# Fitting a nanobody to a response regulator

A phenylalanine on one helix is this site's most distinctive residue, offering a broad aromatic surface beside a loop of aspartates. The target is a response regulator from the Patescibacteria group, possibly just one domain of it.

Target sequence: MDKNVFLIEDDRFLREMLSQKLSEQKIKVDVAMDGKTALEMVKTIKPDLVLSDLLLPDVDGFDILAEIQKNPNFANVPVLVLSNLDRMEDIKRAKDLGAKDFMVKSNFTSNEIVAKVKEFLKI

Starting nanobody: QVQLVESGGGSVQPGGSLRLSCVVSGYIFGVRVTGWFRQVPGKGLEWVSGIERADSDAYYADSVKGRFTISQDNAKNTVYLQMNSLKPEDTAMYYCAAEVLDRSSLRYIEYWGKGTQVTVSS

A model of the two together, with the target as the first chain:
């Protein structure tokens, strides 16, 4: 039973390292490198988990969270935020928009991020 | 504010080995990841390998897995790429790059070396 992660991340280093690490765990990764691509993919994709940045080059990442929250295809899909935003109001806003967890990028290694993803995927 | 200097490129025959070095200097406190990219003329940059400064966890593109080994010596602020079993397809300009958190923008900024040429030819 292969799991699928939707990764919304514009940072090429983190994108490459997370995609590699997740694939080694037999987790399929679908990637959006900007907000426009992410919003288009949300219309058709059916992932088991969303891992999303909030600081994207083109759109407000909170708008992406809001679109996911409204979409019934994502009703049972955990959304984890991975962002360098670290103010309490940003964290609270993300959780109010349905995020199950908020990871500040600078506080986590890629191994720790993958471990959290596996926890929410229950694998 | 971060400078990267590659060395160790050169010409080898197929099956040979090279070791690339990347010395990282300047504001190294904020470096999260150092890695290698390569570019064949007429093609885009291809990610090769990366290493996290904090825990030395290493990552490899499928095309080099099992043949290349990335490592670091943080006392010398140097990252190494040991390249074994080299193939003509590995011929490229190899760039060292580092990712540093910019606290004012909260984005990661990439710093790049000038590259070192690797040529694998029979």
């Amino acid at each position: 039973m292969d799991k699928n992660v939707f990764l919304i991340e514009d940072d090429r280093f983190l994108r490459e390292m997370l995609s590699q690490k997740l694939s080694e765990q037999k987790i399929k990764v679908d990637v959006a490198m900007d907000g426009k691509t992410a919003l288009e993919m949300v219309k058709t994709i059916k992932p088991d988990l969303v891992l999303s940045d909030l600081l994207l080059p083109d759109v407000d990442g909170f708008d992406i969270l809001a679109e996911i929250q409204k979409n019934p295809n994502f009703a049972n899909v955990p959304v984890l935020v991975l962002s360098n935003l670290d103010r309490m109001e940003d964290i609270k806003r993300a959780k109010d928009l349905g995020a199950k967890d908020f990871m500040v990028k600078s506080n986590f290694t890629s191994n720790e991020i993958v471990a959290k993803v596996k926890e929410f995927l229950k694998i | 504010q971060v400078q990267l200097v590659e060395s160790g490129g050169g010409s080898v025959q197929p099956g040979g080995s090279l070791r690339l070095s990347c010395v990282v200097s300047g504001y190294i406190f904020g470096v999260r990841v150092t890695g290698w990219f390569r570019q064949v003329p007429g093609k885009g940059l291809e990610w090769v390998s990366g290493i996290e400064r904090a825990d030395s966890d290493a990552y490899y593109a499928d095309s080099v897995k099992g043949r290349f080994t990335i490592s670091q010596d943080n006392a010398k602020n140097t990252v190494y790429l040991q390249m074994n079993s080299l193939k003509p397809e590995d011929t490229a300009m190899y760039y060292c790059a580092a990712e540093v958190l910019d606290r004012s923008s909260l984005r990661y900024i990439e710093y790049w070396g000038k590259g070192t040429q690797v040529t694998v030819s029979s």

Every complex here is modelled, so structures and binding outcomes are computed rather than measured. Numbering runs sequentially along each chain, without an antibody scheme. All mutations are in the binder, and each mutant is built on and compared with the baseline, the best design so far.

## Glycine in place of Ala97, valine in place of Arg103, phenylalanine in place of Ser105

Weaker or stronger: the binder with these CDR3 mutations? Much weaker, by prediction.

In the baseline, Ala97 rests against target Phe13, while Arg103 and Ser105 only graze the target. The mutant has no reliable placement, so its contacts cannot identify the cause. Glycine may leave a gap beside the ring.

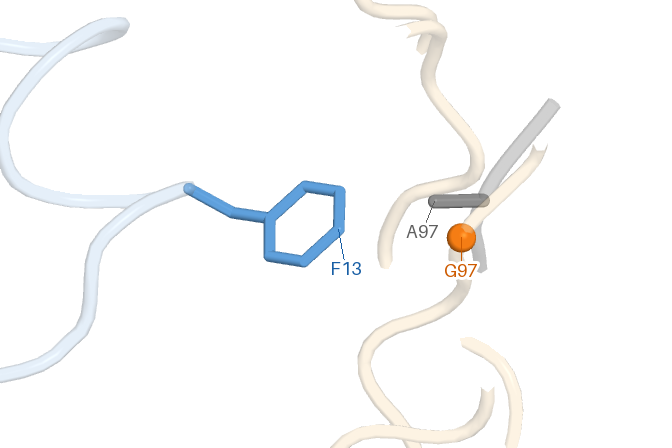
Glycine in place of Ala97 beside target Phe13, with the old side chain gray, the new orange and target residues blue. These views use one predicted model apiece and draw its polar contacts as dashes; only those that persist from model to model count as bonds in the text.

## Tryptophan in place of Glu99, phenylalanine in place of Arg107, glutamine in place of Tyr108, tryptophan in place of Glu110

Do these CDR3 mutations reduce how well the binder holds on? Yes, the predicted hold falls sharply.

Baseline Arg107 forms a salt bridge with target Asp10, and Glu110 forms another with target Arg12. Glu99 and Tyr108 lean on target Phe13 and Lys105, respectively. Uncharged aromatics cannot replace those bridges, which may be why no dependable complex emerges.

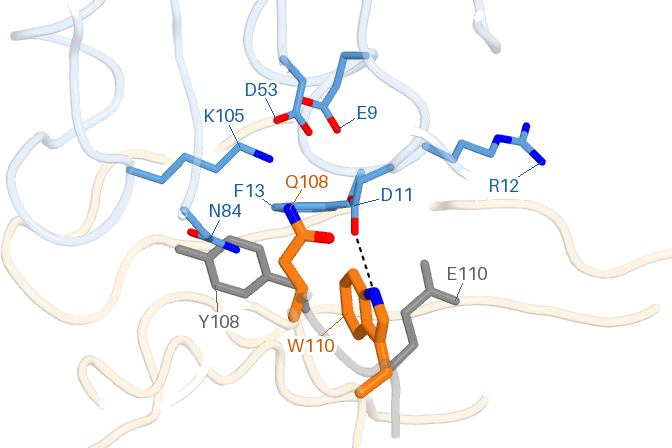
Glutamine in place of Tyr108 and tryptophan in place of Glu110, near target Arg12, Phe13 and Lys105.

## Isoleucine in place of Arg32, proline in place of Glu99, glutamate in place of Leu101

Is binding increased, decreased or unchanged with this set? Essentially unchanged in the prediction, so the baseline stays.

In CDR1, isoleucine loses Arg32's hydrogen bonds to the backbone of target Lys105 and Phe108. In CDR3, Pro99 keeps contact with target Phe13 without a negative charge beside target Asp11, and Glu101 still meets target Asn84. Losses and gains may cancel.

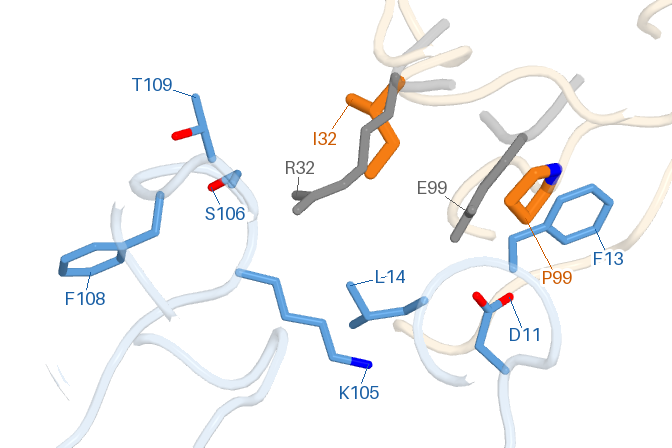
Isoleucine in place of Arg32 and proline in place of Glu99, near target Asp11, Phe13, Lys105 and Phe108.

## Leucine in place of Tyr59, tyrosine in place of Glu99, valine in place of Leu106, tyrosine in place of Arg107

Does this mutant gain or lose affinity? It is predicted to lose affinity.

Leu59 in CDR2 keeps tyrosine's contacts with target Met17, Gln20 and Lys21. Tyr99 gains a hydrogen bond to target Asp11, and Val106 trades packing for a backbone bond to target Asn84. Tyr107, however, loses arginine's salt bridge and its bond to the backbone of target Leu56, plausibly outweighing the gains.

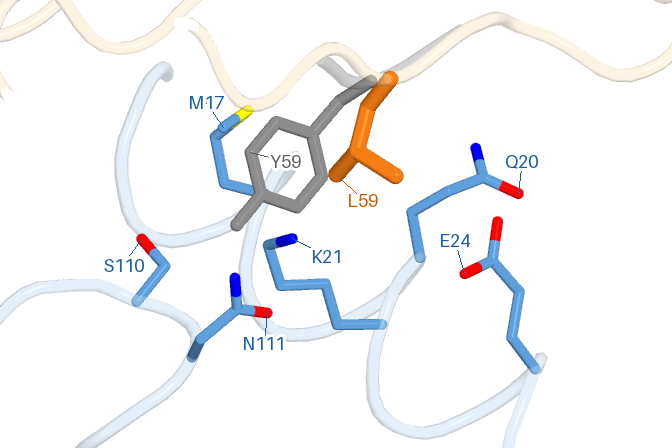
Leucine in place of Tyr59, near target Met17, Gln20 and Lys21.

## Threonine in place of Asp57, aspartate in place of Leu101, methionine in place of Leu106, leucine in place of Arg107

Would dropping this mutant mean missing a better binder? No, its predicted binding declines steeply.

Baseline Asp57 in CDR2 pairs with target Lys21 and hydrogen-bonds to target Asn111, while both CDR3 leucines touch target Asn84. The mutant finds no convincing position. Removing the charges at both 57 and 107 is a plausible cause.

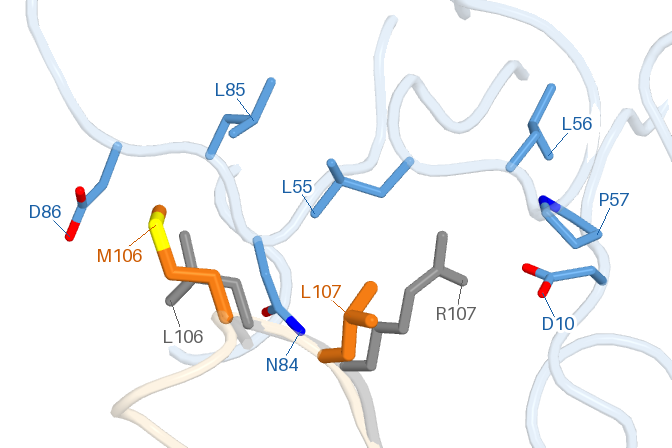
Methionine in place of Leu106 and leucine in place of Arg107, near target Asp10, Asn84 and Leu85.

## Histidine in place of Asp55, arginine in place of Asp57, serine in place of Leu106

Is the binder weaker or stronger with these mutations? Far weaker, the model predicts.

Baseline Asp55 in CDR2 touches target Thr109, and Leu106 covers target Asn84 and Leu85. Serine offers less surface, and Arg57 would face target Lys21 with a like charge. These explanations remain inferences, since the mutant's placement is uncertain.

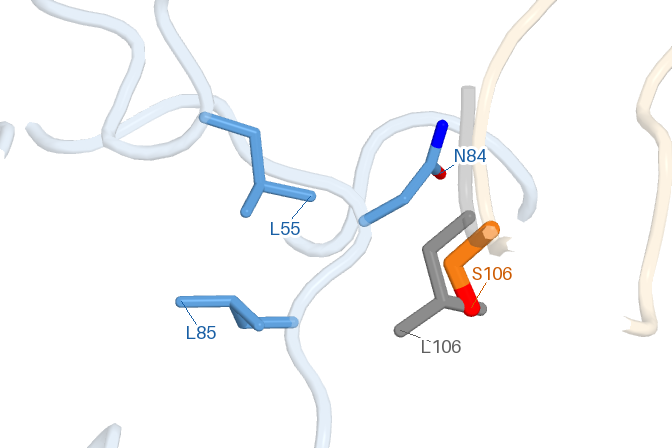
Serine in place of Leu106, overlaid on the baseline pose near target Leu55, Asn84 and Leu85.

## Asparagine in place of Asp57, isoleucine in place of Leu106, isoleucine in place of Arg107

Do these mutations loosen the binder's hold? Yes, the predicted hold is reduced.

Asn57 preserves the hydrogen bond to target Asn111 but, being neutral, loses the salt bridge to target Lys21. Both isoleucines merely brush target Asn84, and the bridge to target Asp10 disappears. Similar shape apparently cannot substitute for charge, although no mutation is isolated here.

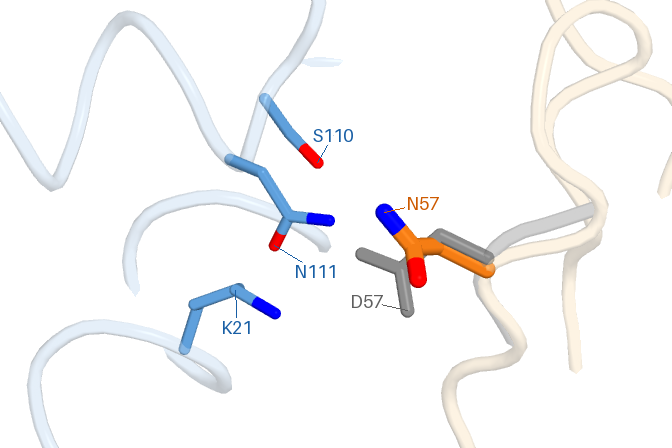
Asparagine in place of Asp57, near target Lys21 and Asn111.

## Lysine in place of Arg32, glutamine in place of Ala97, serine in place of Tyr108

How would you classify this set's effect on binding? Greatly decreased, as computed.

Lys32 retains arginine's backbone partners, Gln97 still touches target Phe13, and Ser108 exchanges contact with target Lys105 for a hydrogen bond to target Asp11. Elsewhere, binder Val33 leaves target Met17, and binder Glu110 leaves target Arg12. The larger glutamine may disturb the fit, but the contacts do not fully explain so large a decline.

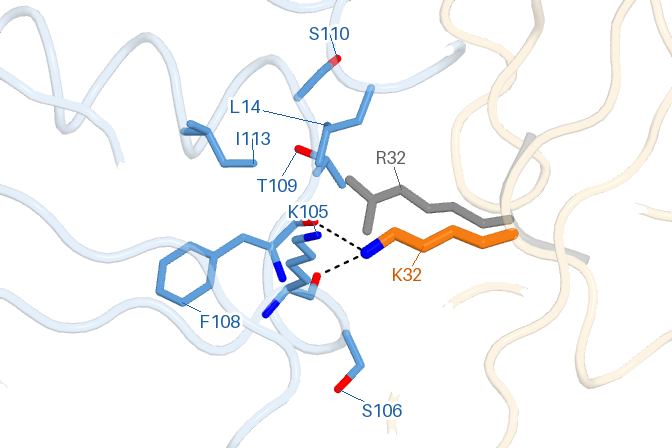
Lysine in place of Arg32, near target Lys105 and Phe108.

## Glycine in place of Arg32, arginine in place of Gly35, leucine in place of Ala97

Is affinity gained or lost here? The mutant is predicted to lose a great deal.

No trustworthy complex forms in the model. Glycine cannot supply Arg32's side-chain hydrogen bonds. Baseline Gly35 in CDR1 and Ala97 both border target Phe13, so enlarging them may crowd the ring.

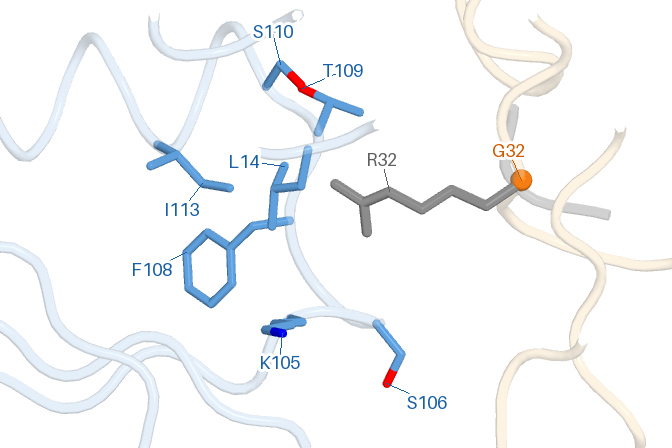
Glycine in place of Arg32, overlaid on the baseline pose near target Lys105 and Phe108.

## Serine in place of Tyr59, glycine in place of Ser105, aspartate in place of Tyr108, leucine in place of Ile109

Suppose this mutant is dropped: is a better binder missed? Yes, it is predicted to bind better, and it becomes the baseline.

Where tyrosine only leans on target Lys105, Asp108 forms a salt bridge with it and hydrogen-bonds to target Asn84. This may outweigh its closeness to the target's acidic Glu9, Asp11 and Asp53. Ser59 keeps only target Met17, while framework Asp62 gains a bond to target Gln20. Gly105 and Leu109 in CDR3 make little or no contact.

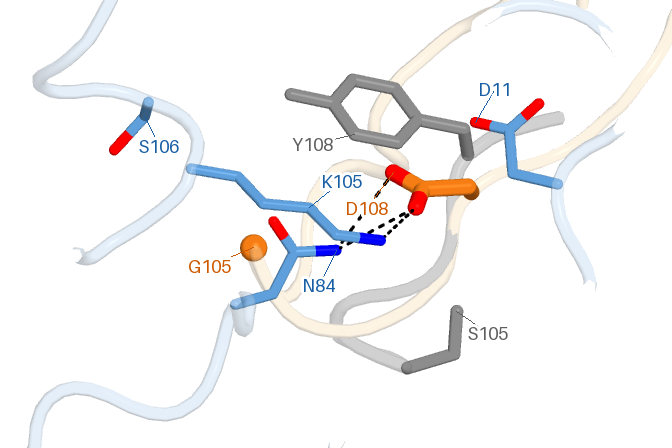
Aspartate in place of Tyr108 and glycine in place of Ser105, near target Asp11, Asn84 and Lys105.

## Leucine in place of Arg32, lysine in place of Asp55, phenylalanine in place of Ala98, tyrosine in place of Gly105

Weaker or stronger: the binder carrying this set? Much weaker, in the prediction.

In this baseline, Asp55 touches target Thr109, while Arg32, Ala98 and Gly105 only skim the target. The mutant cannot be placed reliably. Two new rings in CDR3, near target Phe13 and Asn84, may need more room than exists.

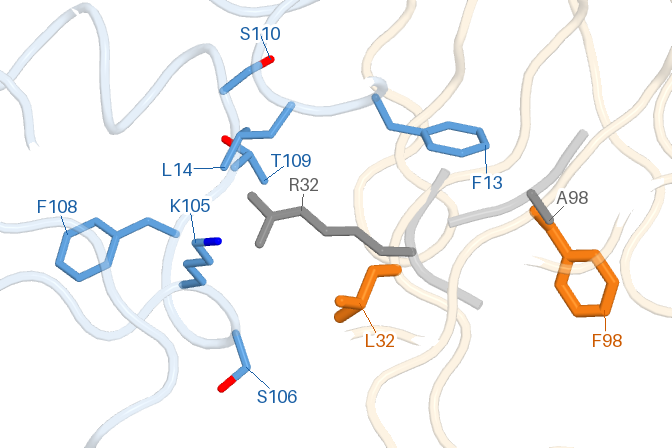
Leucine in place of Arg32 and phenylalanine in place of Ala98, near target Phe13 and Lys105.

## Isoleucine in place of Val31, tyrosine in place of Ser59, serine in place of Glu99, isoleucine in place of Leu109

Does this combination reduce the binder's hold? Yes, the modelled hold weakens.

Tyr59 regains target Gln20 and Lys21 and bonds to target Ser110, while Ser99 bonds to target Asp11. Positions 31, in CDR1, and 109 make no lasting contact before or after. Binder Asp62 loses its bond to target Gln20, but the contacts leave the decline largely unexplained.

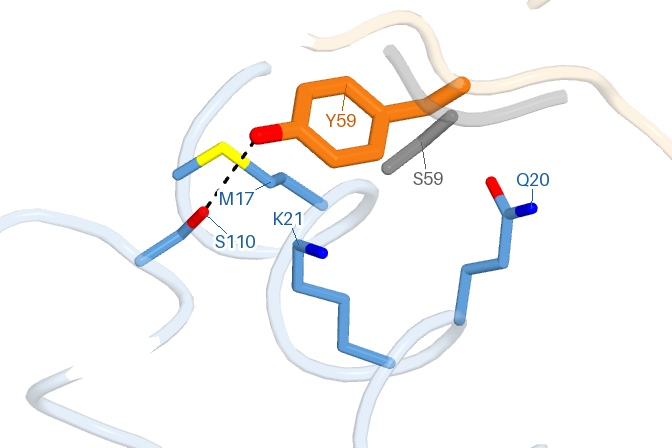
Tyrosine in place of Ser59, near target Met17, Gln20, Lys21 and Ser110.

## Leucine in place of Val33, serine in place of Glu99, proline in place of Ser104

Increased, decreased or unchanged: what happens to binding? Predicted binding increases, and all three mutations enter the baseline.

The longer Leu33 in CDR1 adds target Leu14 to valine's partners, Phe13 and Met17, extending a hydrophobic patch. Ser99 replaces a like-charge approach to target Asp11 with a hydrogen bond. Pro104 in CDR3 makes only glancing contact, and binder Glu110 loses its salt bridge. Ser99 also appears in the previous mutant, so its benefit is uncertain.

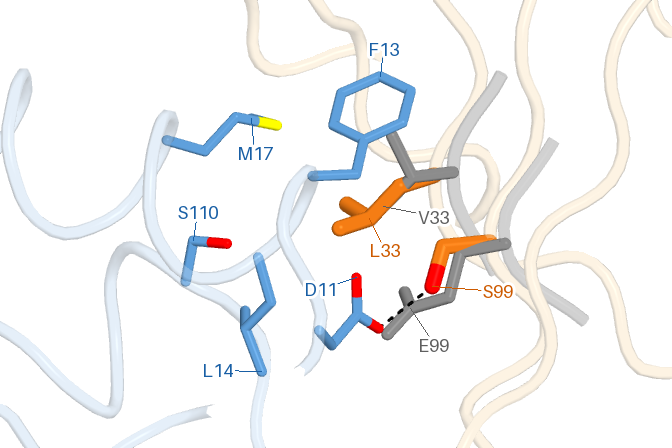
Leucine in place of Val33 and serine in place of Glu99, near target Asp11, Phe13, Leu14 and Met17.

## Methionine in place of Thr34, tryptophan in place of Ile51, glycine in place of Asp102

Does the binder gain or lose affinity with these? It gains predicted affinity and becomes the baseline.

In CDR3, Gly102 trades aspartate's contact with target Ser106 for a backbone hydrogen bond to target Asn84, perhaps helped by glycine's flexibility. Met34 in CDR1 grazes target Phe13 as threonine does, and Trp51 in CDR2 has no steady partner, so any contribution from them is probably indirect.

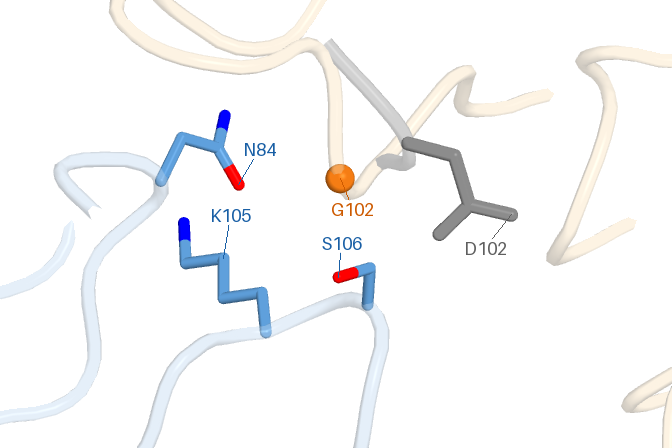
Glycine in place of Asp102, near target Asn84, Lys105 and Ser106.

## Tryptophan in place of Gly50, histidine in place of Asp57, tyrosine in place of Pro104, glutamine in place of Glu110

Would discarding this mutant cost a better binder? No, predicted binding falls a long way.

Baseline Gly50 in CDR2 lies beside target Phe13, Pro104 near target Asn84, and Glu110 against target Asp11 and Arg12. The mutant has no credible placement. Tryptophan may crowd Phe13, and histidine removes the negative partner for target Lys21.

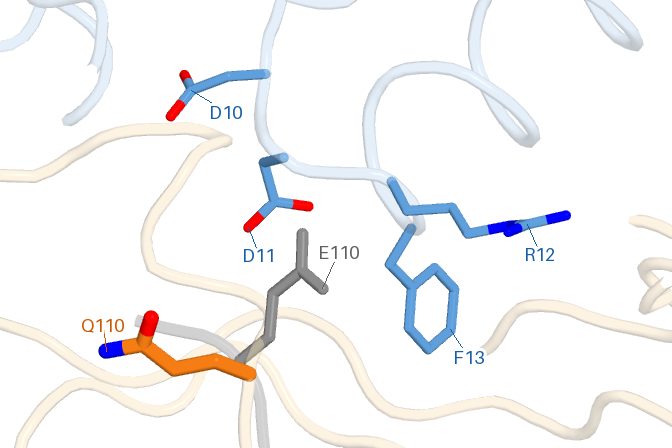
Glutamine in place of Glu110, overlaid on the baseline pose near target Asp11, Arg12 and Phe13.

## What the target wants from a binder

The best design carries Leu33, Met34, Trp51, Ser59, Ser99, Gly102, Pro104, Gly105, Asp108 and Leu109. It is predicted to bind far better than the start, with a confidently modelled interface.

Final nanobody: QVQLVESGGGSVQPGGSLRLSCVVSGYIFGVRLMGWFRQVPGKGLEWVSGWERADSDASYADSVKGRFTISQDNAKNTVYLQMNSLKPEDTAMYYCAASVLGRPGLRDLEYWGKGTQVTVSS

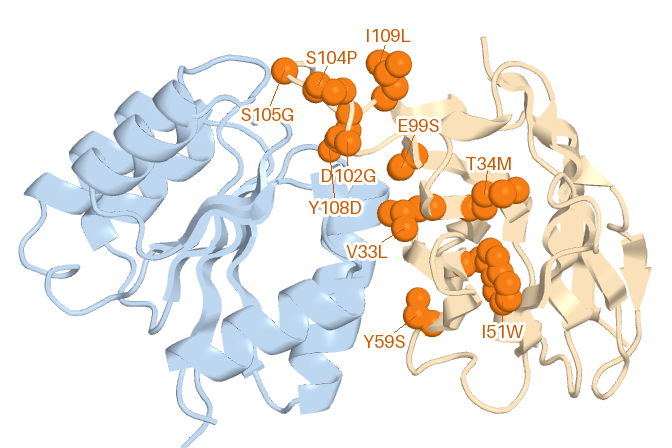
The final complex, with the target pale blue, the binder pale orange and side chains that differ from the start as orange spheres.

The predictions favor hydrophobic cover for target Phe13 and its helix, supplied by binder Leu33, Ala97 and framework Phe37 and Trp47. Around it they favor matched charges: binder Asp57 for target Lys21, Arg107 for target Asp10, Asp108 for target Lys105, and framework Lys65 for target Glu24.

Hydrogen bonds complete the modelled fit. Binder Arg32 reaches the backbone of target Lys105 and Phe108, Glu52 meets target Ser110, and Ser99 meets target Asp11. The CDR3 backbone at Gly102, Gly105 and Leu106 engages target Asn84.

Because mutations are tested in groups, single-position lessons remain inferences. Even so, the predictions argue against removing the charges at binder positions 57 and 107, replacing Ala97, or adding bulk at 35, 50, 98 and 105.